User: The target is an ATP synthase F1 complex delta/epsilon subunit N-terminal domain-containing protein from unclassified Candidatus Saccharibacteria.

Target sequence: MRVKIYAPFSIYFDGPADSVSATNDTGPFDILPRHKNFISLLKPGKVTVRRAGQKDFSMHVNQAVMHVKSDRVTVFLDV

Starting nanobody, numbered sequentially: QVQLQESGGGLVQAGDSLRLSCTTSGSTSNIVAMGWFRQAPGEEREFGASILIDDFTWYADSVKGRFTISRDNAKNTVYLQMNSLKAEDTAVYYCAARESYGGSRLRNTSYWGQGTQVTVSS

Reply: Every structure and outcome here is computed, and none comes from measurement.

User: What do Gly35→Leu in the nanobody's CDR1 and Ser50→Ala in CDR2 do?

Reply: They give a poorer predicted binder. Neither the starting design nor this mutant has a reliable placement on the target, so contacts cannot explain the difference.

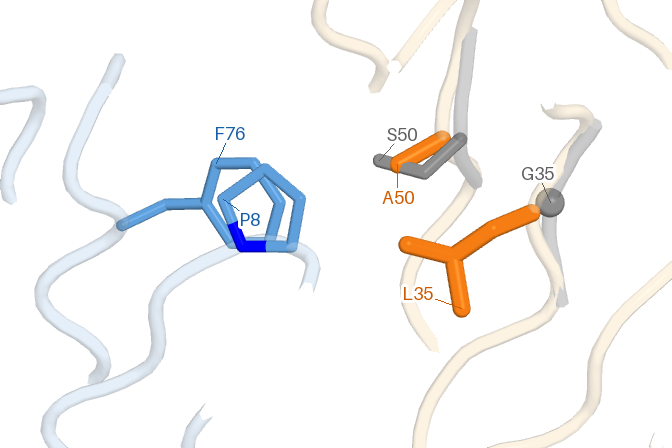
Ser50→Ala and Gly35→Leu near target Pro8 and Phe76, with old side chains gray, new ones orange and target residues blue. Dashes in these pictures mark polar contacts in a single prediction; the text counts only contacts that most of the models share.

User: What about Asp54→Glu in CDR2, with Ala97→Gly and Arg98→Lys in CDR3?

Reply: The predicted effect is negative. Both charges are preserved and glycine allows more backbone freedom, but with the complex still uncertain, no single mutation can be blamed.

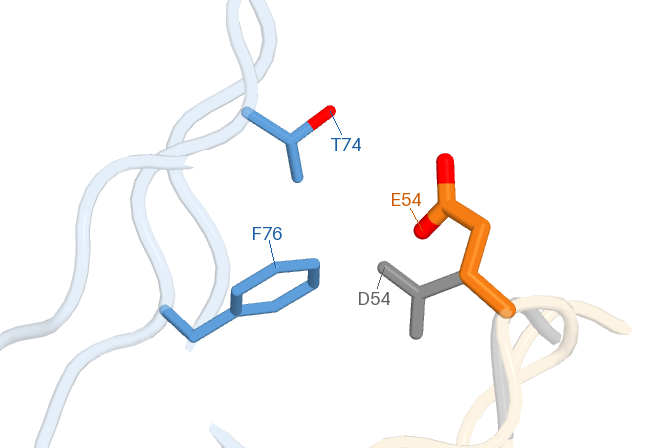
Asp54→Glu, shown with target Thr74 and Phe76.

User: And Phe56→Val alone, in CDR2?

Reply: It is predicted to diminish binding. Valine offers less nonpolar surface than an aromatic ring, though there is no dependable model of what either touches.

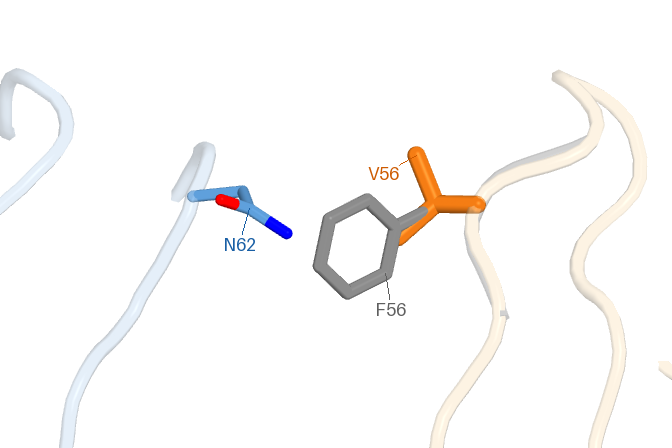
Phe56→Val, shown with target Asn62.

User: How does Gly35→Arg fare with Ser104→Gly and Leu106→Tyr in CDR3?

Reply: This mutant is a poorer predicted binder. It adds a positive charge and an aromatic ring, yet finds no convincing position on the target.

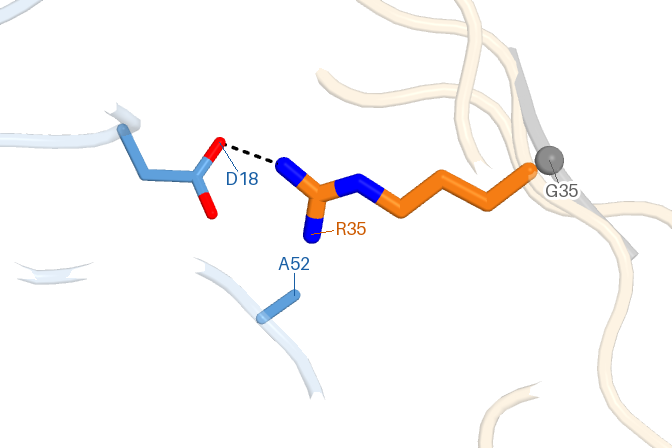
Gly35→Arg, shown with target Asp18 and Ala52.

User: Suppose the mutations are Gly35→Thr, Asp54→Tyr and, in CDR3, Asn108→Tyr?

Reply: Together they have a negative predicted effect. The binding mode stays unresolved, so the contributions of the threonine and the two tyrosines are unknown.

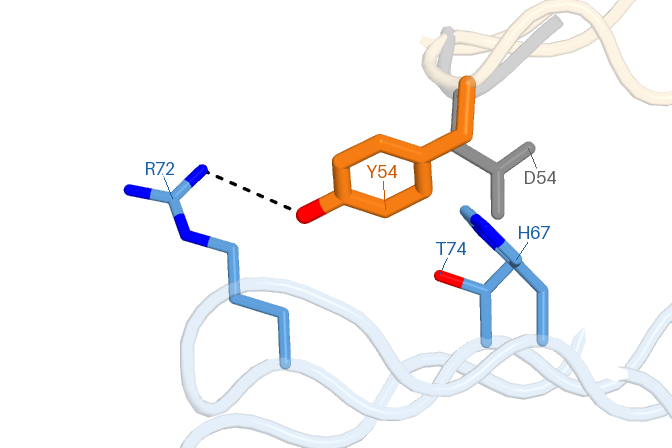
Asp54→Tyr, shown with target His67, Arg72 and Thr74.

User: What does Ser50→Asn do by itself?

Reply: This larger polar side chain is predicted to diminish binding. Again, no trustworthy contacts are available to say why.

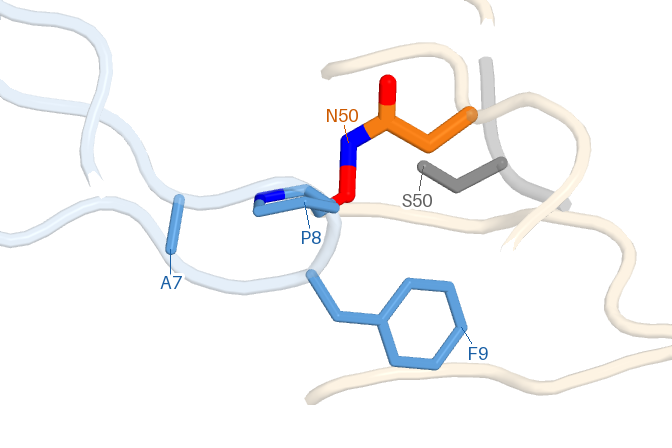
Ser50→Asn, shown with target Ala7, Pro8 and Phe9.

User: How about Gly35→Gln with Gly103→Trp in CDR3?

Reply: The result is a poorer predicted binder, still without a clear docking position. Every mutant replacing Gly35 so far has lost ground, but always with other mutations present. The starting design remains the parent.

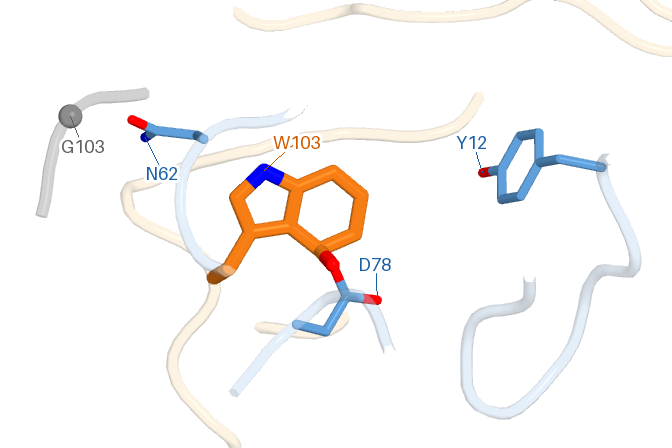
Gly103→Trp, shown with target Tyr12, Asn62 and Asp78.

User: What happens with Gly103→Tyr and Asn108→Tyr?

Reply: The pair is predicted to boost binding, and a credible complex appears. Binder Tyr103 rests against target Arg51, while binder Tyr108 just grazes target Tyr12. The rings plausibly give CDR3 more surface to pack with, though their shares cannot be separated. This mutant becomes the parent.

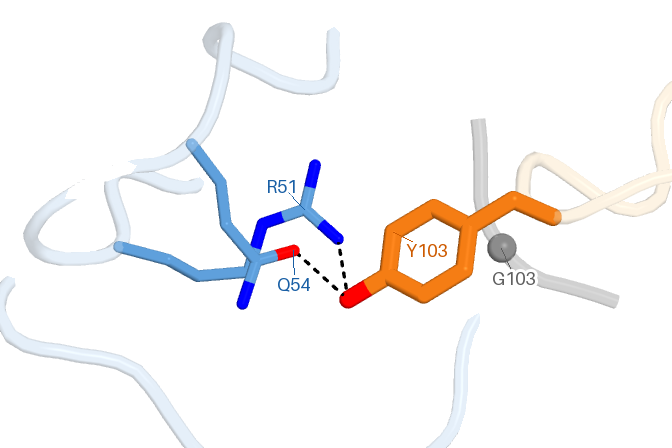
Gly103→Tyr, shown with target Arg51 and Gln54.

User: On that parent, what comes of Leu52→Asn in CDR2, plus Arg98→Leu and Leu106→Val?

Reply: The predicted effect is positive, and the nanobody shifts on the target. Binder Arg98 lay against target Phe9 and hydrogen-bonded to Ser10; leucine instead packs along Phe9, Ser10 and Ile11, a largely nonpolar stretch that should suit it. Binder Asn52 keeps the contact Leu52 had with target Tyr6 but gives up Ile11. Binder Leu106 touched target Phe57, whereas valine has no consistent partner in this model.

Elsewhere, binder Phe56 meets target Val79, binder Tyr108 meets target Ile11, and binder Trp58 hydrogen-bonds to the backbone of target Leu77. Binder Ala33 loosens from target Phe9, and binder Asp54 loses its salt bridge to target Lys4 and its hydrogen bond to Tyr6. The gain may reflect the whole rearrangement, and all three mutations carry forward.

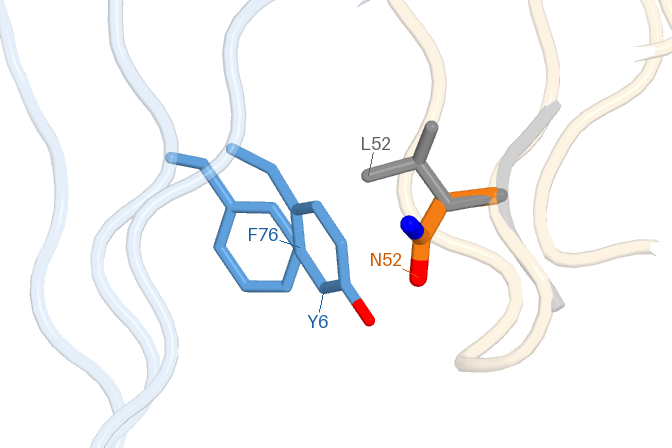
Leu52→Asn, shown with target Tyr6 and Phe76.

User: What is the effect of Ser110→Thr in CDR3?

Reply: It makes a poorer predicted binder. Serine only brushes target Phe9, while threonine packs against it, and binder Ser50 also gains contact with that ring. These contacts do not explain the loss, which shows that more contact need not mean a better prediction. Ser110 stays.

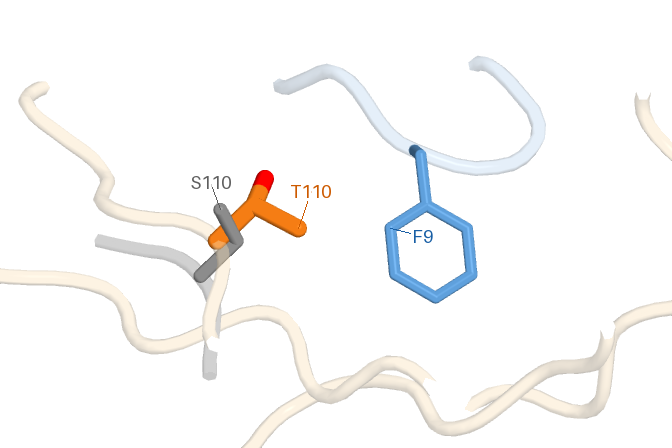
Ser110→Thr, shown with target Phe9.

User: And Gly35→Arg, Leu98→Val and Ser110→Ile together?

Reply: They are predicted to diminish binding sharply, and the complex is no longer well defined. In the parent, binder Gly35 and Ser110 lightly touch target Phe9, and binder Leu98 covers Phe9 through Ile11. Larger residues may crowd the ring, or the shorter valine may leave a gap.

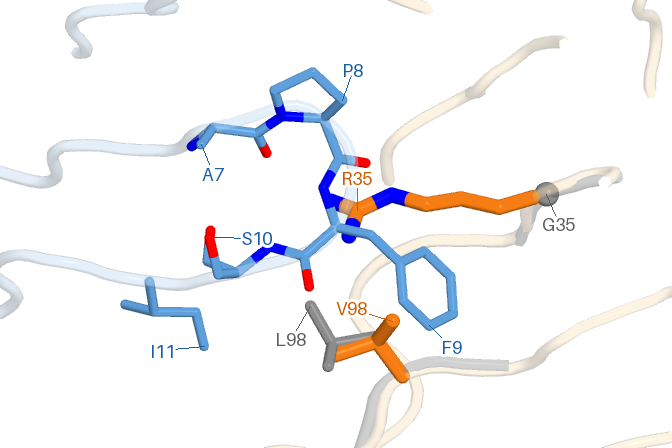
Leu98→Val and Gly35→Arg, shown with target Ala7 through Ile11.

User: What does Ala33→Thr do in CDR1?

Reply: This mutant is a better predicted binder. Alanine scarcely reaches target Phe9, whereas threonine packs against it. A small branched side chain probably fills spare room beside the ring, and as the only mutation it earns the credit. Thr33 joins the parent.

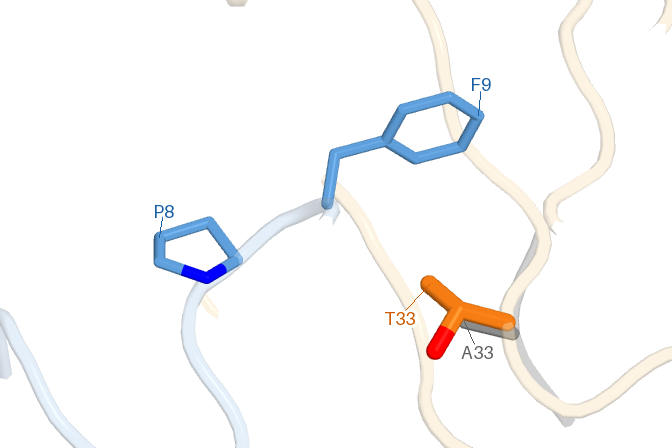
Ala33→Thr, shown with target Pro8 and Phe9.

User: How do Asn52→Arg and, in CDR3, Ala96→Pro compare with that parent?

Reply: Their predicted effect is strongly negative, with no reliable placement left. In the parent, binder Asn52 sits against target Tyr6 and Phe76, and binder Ala96 against target Phe9. Arginine may be too long for its site, and proline may distort the base of CDR3 by removing a backbone hydrogen-bond donor. Either could be responsible.

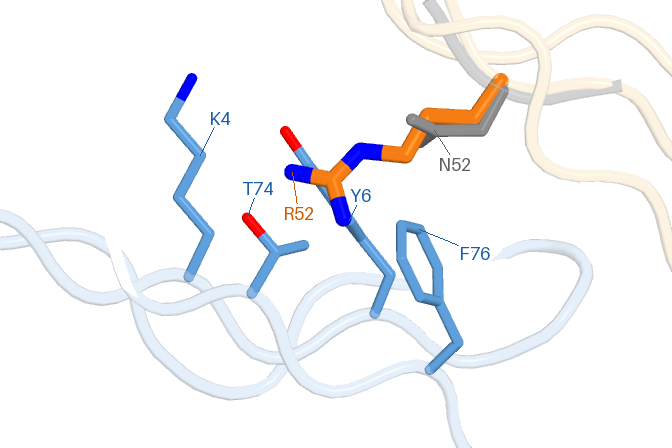
Asn52→Arg, shown with target Lys4, Tyr6, Thr74 and Phe76.

User: What about Phe56→Tyr with Tyr103→Gly?

Reply: That is a far poorer predicted binder, and its position becomes uncertain. In the parent, binder Phe56 lies on target Phe76 and Val79, and binder Tyr103 now lies on target Arg2, Gly15 and Pro16. Glycine removes the latter ring entirely, while the new hydroxyl at 56 may sit badly among nonpolar neighbors. The two effects are not separated.

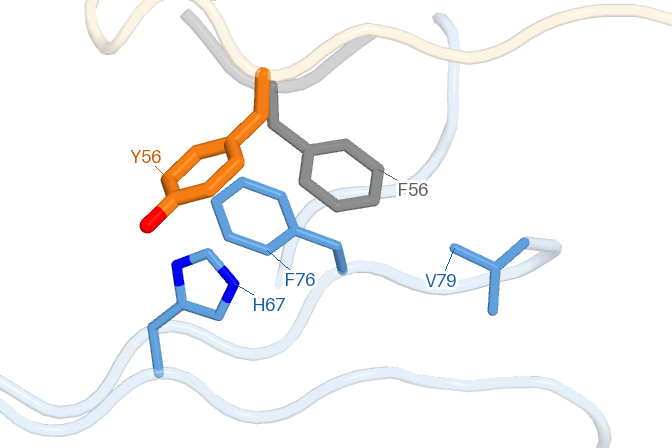
Phe56→Tyr, shown with target His67, Phe76 and Val79.

User: And Asn52→Tyr on its own?

Reply: It is predicted to diminish binding greatly. Asparagine's packing against target Tyr6 and Phe76 gives way to an unresolved complex. Aromatic neighbors might seem to invite another ring, but the space is probably too tight, which would also fit the arginine mutant.

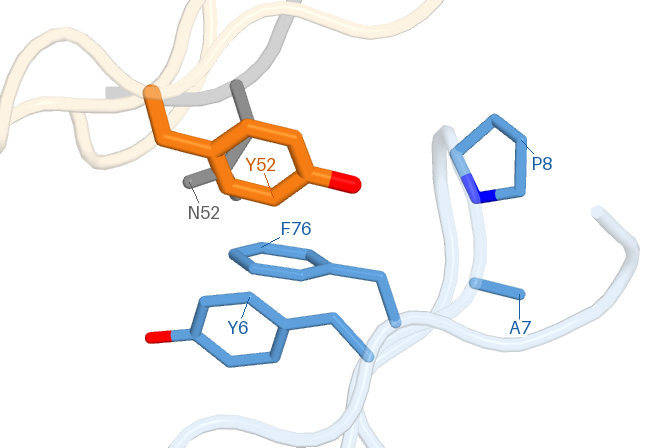
Asn52→Tyr, shown with target Tyr6, Ala7, Pro8 and Phe76.

User: What follows from Thr33→Leu and Phe56→Leu?

Reply: A large negative predicted effect follows, and the model loses its defined interface. Leucine may overfill the space binder Thr33 occupies beside target Phe9, or fail to match the flat surface binder Phe56 offers target Phe76 and Val79. Being hydrophobic does not appear sufficient for this pair.

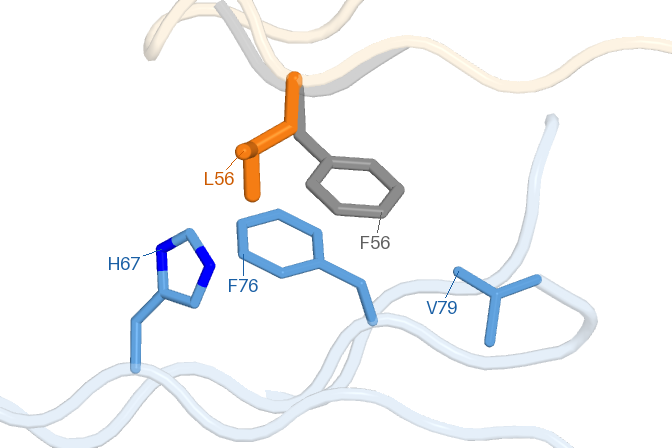
Thr33→Leu's companion mutation, Phe56→Leu, shown with target His67, Phe76 and Val79.

User: What does Tyr103→Phe do?

Reply: Predicted binding is essentially unchanged. Tyrosine packs against target Arg2, Gly15 and Pro16, while phenylalanine only skims Arg2 and Asp14. Neither the hydroxyl nor that exact packing seems essential, and the parent keeps Tyr103.

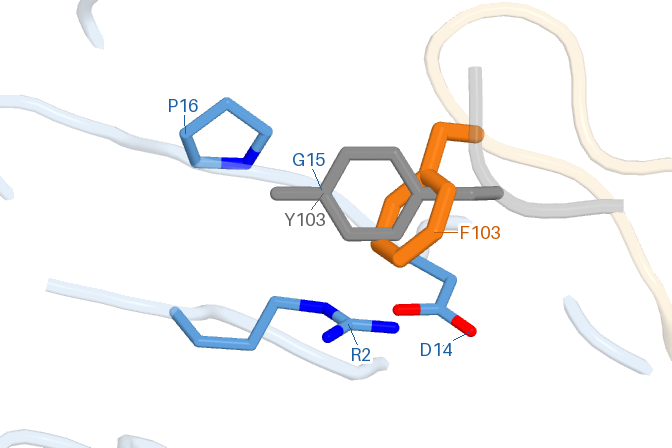
Tyr103→Phe, shown with target Arg2, Asp14, Gly15 and Pro16.

User: How about Leu98→Trp, Tyr103→Asp and Val106→Phe?

Reply: This combination is a much poorer predicted binder, with no dependable docking. In the parent, binder Leu98 covers target Phe9 through Ile11, and binder Val106 has settled against target Ile11, Phe13 and Asp14. Big rings may not fit at those positions. Aspartate at 103 also replaces a ring with a negative charge that target Asp14 could repel. Any of these may contribute.

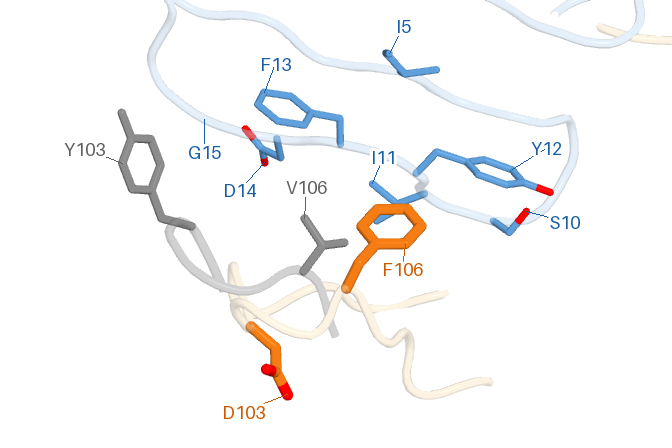
Val106→Phe and Tyr103→Asp, shown with target Ile5 and Ser10 through Gly15.

User: And Leu98→Ser with Ser100→Phe, both in CDR3?

Reply: They are predicted to diminish binding severely, leaving the complex uncertain. Serine cannot supply leucine's nonpolar cover over target Phe9 through Ile11. Binder Ser100 makes only glancing contact with target Ile11, and a ring there may not fit or compensate. Neither mutation is isolated.

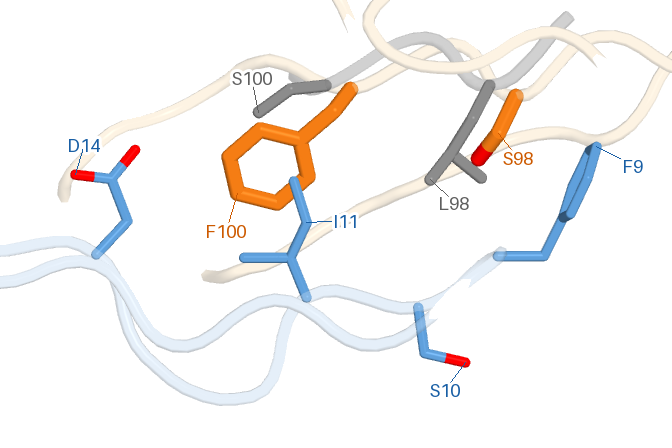
Leu98→Ser and Ser100→Phe, shown with target Phe9, Ser10, Ile11 and Asp14.

User: Which design comes out best overall?

Reply: The parent carrying Ala33→Thr, Leu52→Asn, Arg98→Leu, Gly103→Tyr, Leu106→Val and Asn108→Tyr. It is a far better predicted binder than the start, although confidence in its interface is only moderate.

Its sequence is: QVQLQESGGGLVQAGDSLRLSCTTSGSTSNIVTMGWFRQAPGEEREFGASINIDDFTWYADSVKGRFTISRDNAKNTVYLQMNSLKAEDTAVYYCAALESYGYSRVRYTSYWGQGTQVTVSS

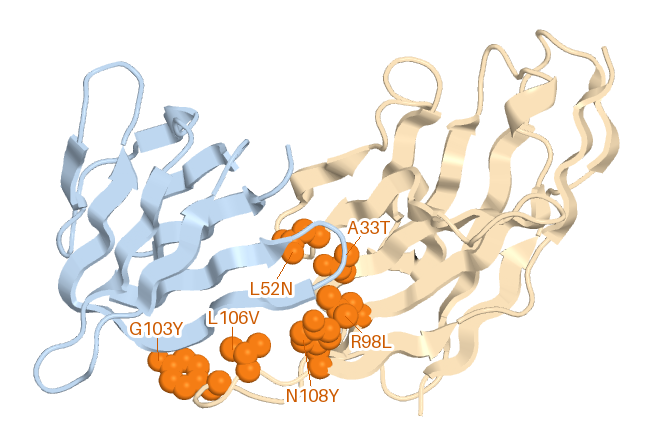
The whole final complex, with the target pale blue, the binder pale orange and side chains that differ from the start as orange spheres.

User: So what does this target want from a binder?

Reply: The predictions favor closely fitted, mostly nonpolar packing around target Tyr6 through Ile11 and nearby Phe76. Target Phe9, in a loop, is central, surrounded by binder Thr33, Ala96, Leu98, Ser110 and framework Phe37. Threonine is favored over alanine at binder position 33, and serine over threonine at 110. Medium-sized aliphatic side chains seem suited to 98 and 106, which join binder Val32 and Tyr108 against the strand bearing target Ile11.

In CDR2, the models favor a compact residue such as asparagine at 52, with phenylalanine at 56 against target Phe76 and Val79. Binder Trp58 spans target Tyr6, Ala7, Pro8 and Phe76, and framework Phe47 also meets Pro8. Binder Ser50 and Trp58 hydrogen-bond to the backbone of target Pro8 and Leu77, respectively. Trp58 and the framework residues are never varied, so their importance rests on contacts alone. At binder position 103, tyrosine and phenylalanine are predicted to serve about equally.

The clearest things to avoid, by these predictions, are a bulky ring at 52 and enlarging Ser110. Replacing Gly35, Phe56 or Leu98, putting proline at 96, or removing the ring at 103 also looks unfavorable, though that evidence comes mostly from combined mutations.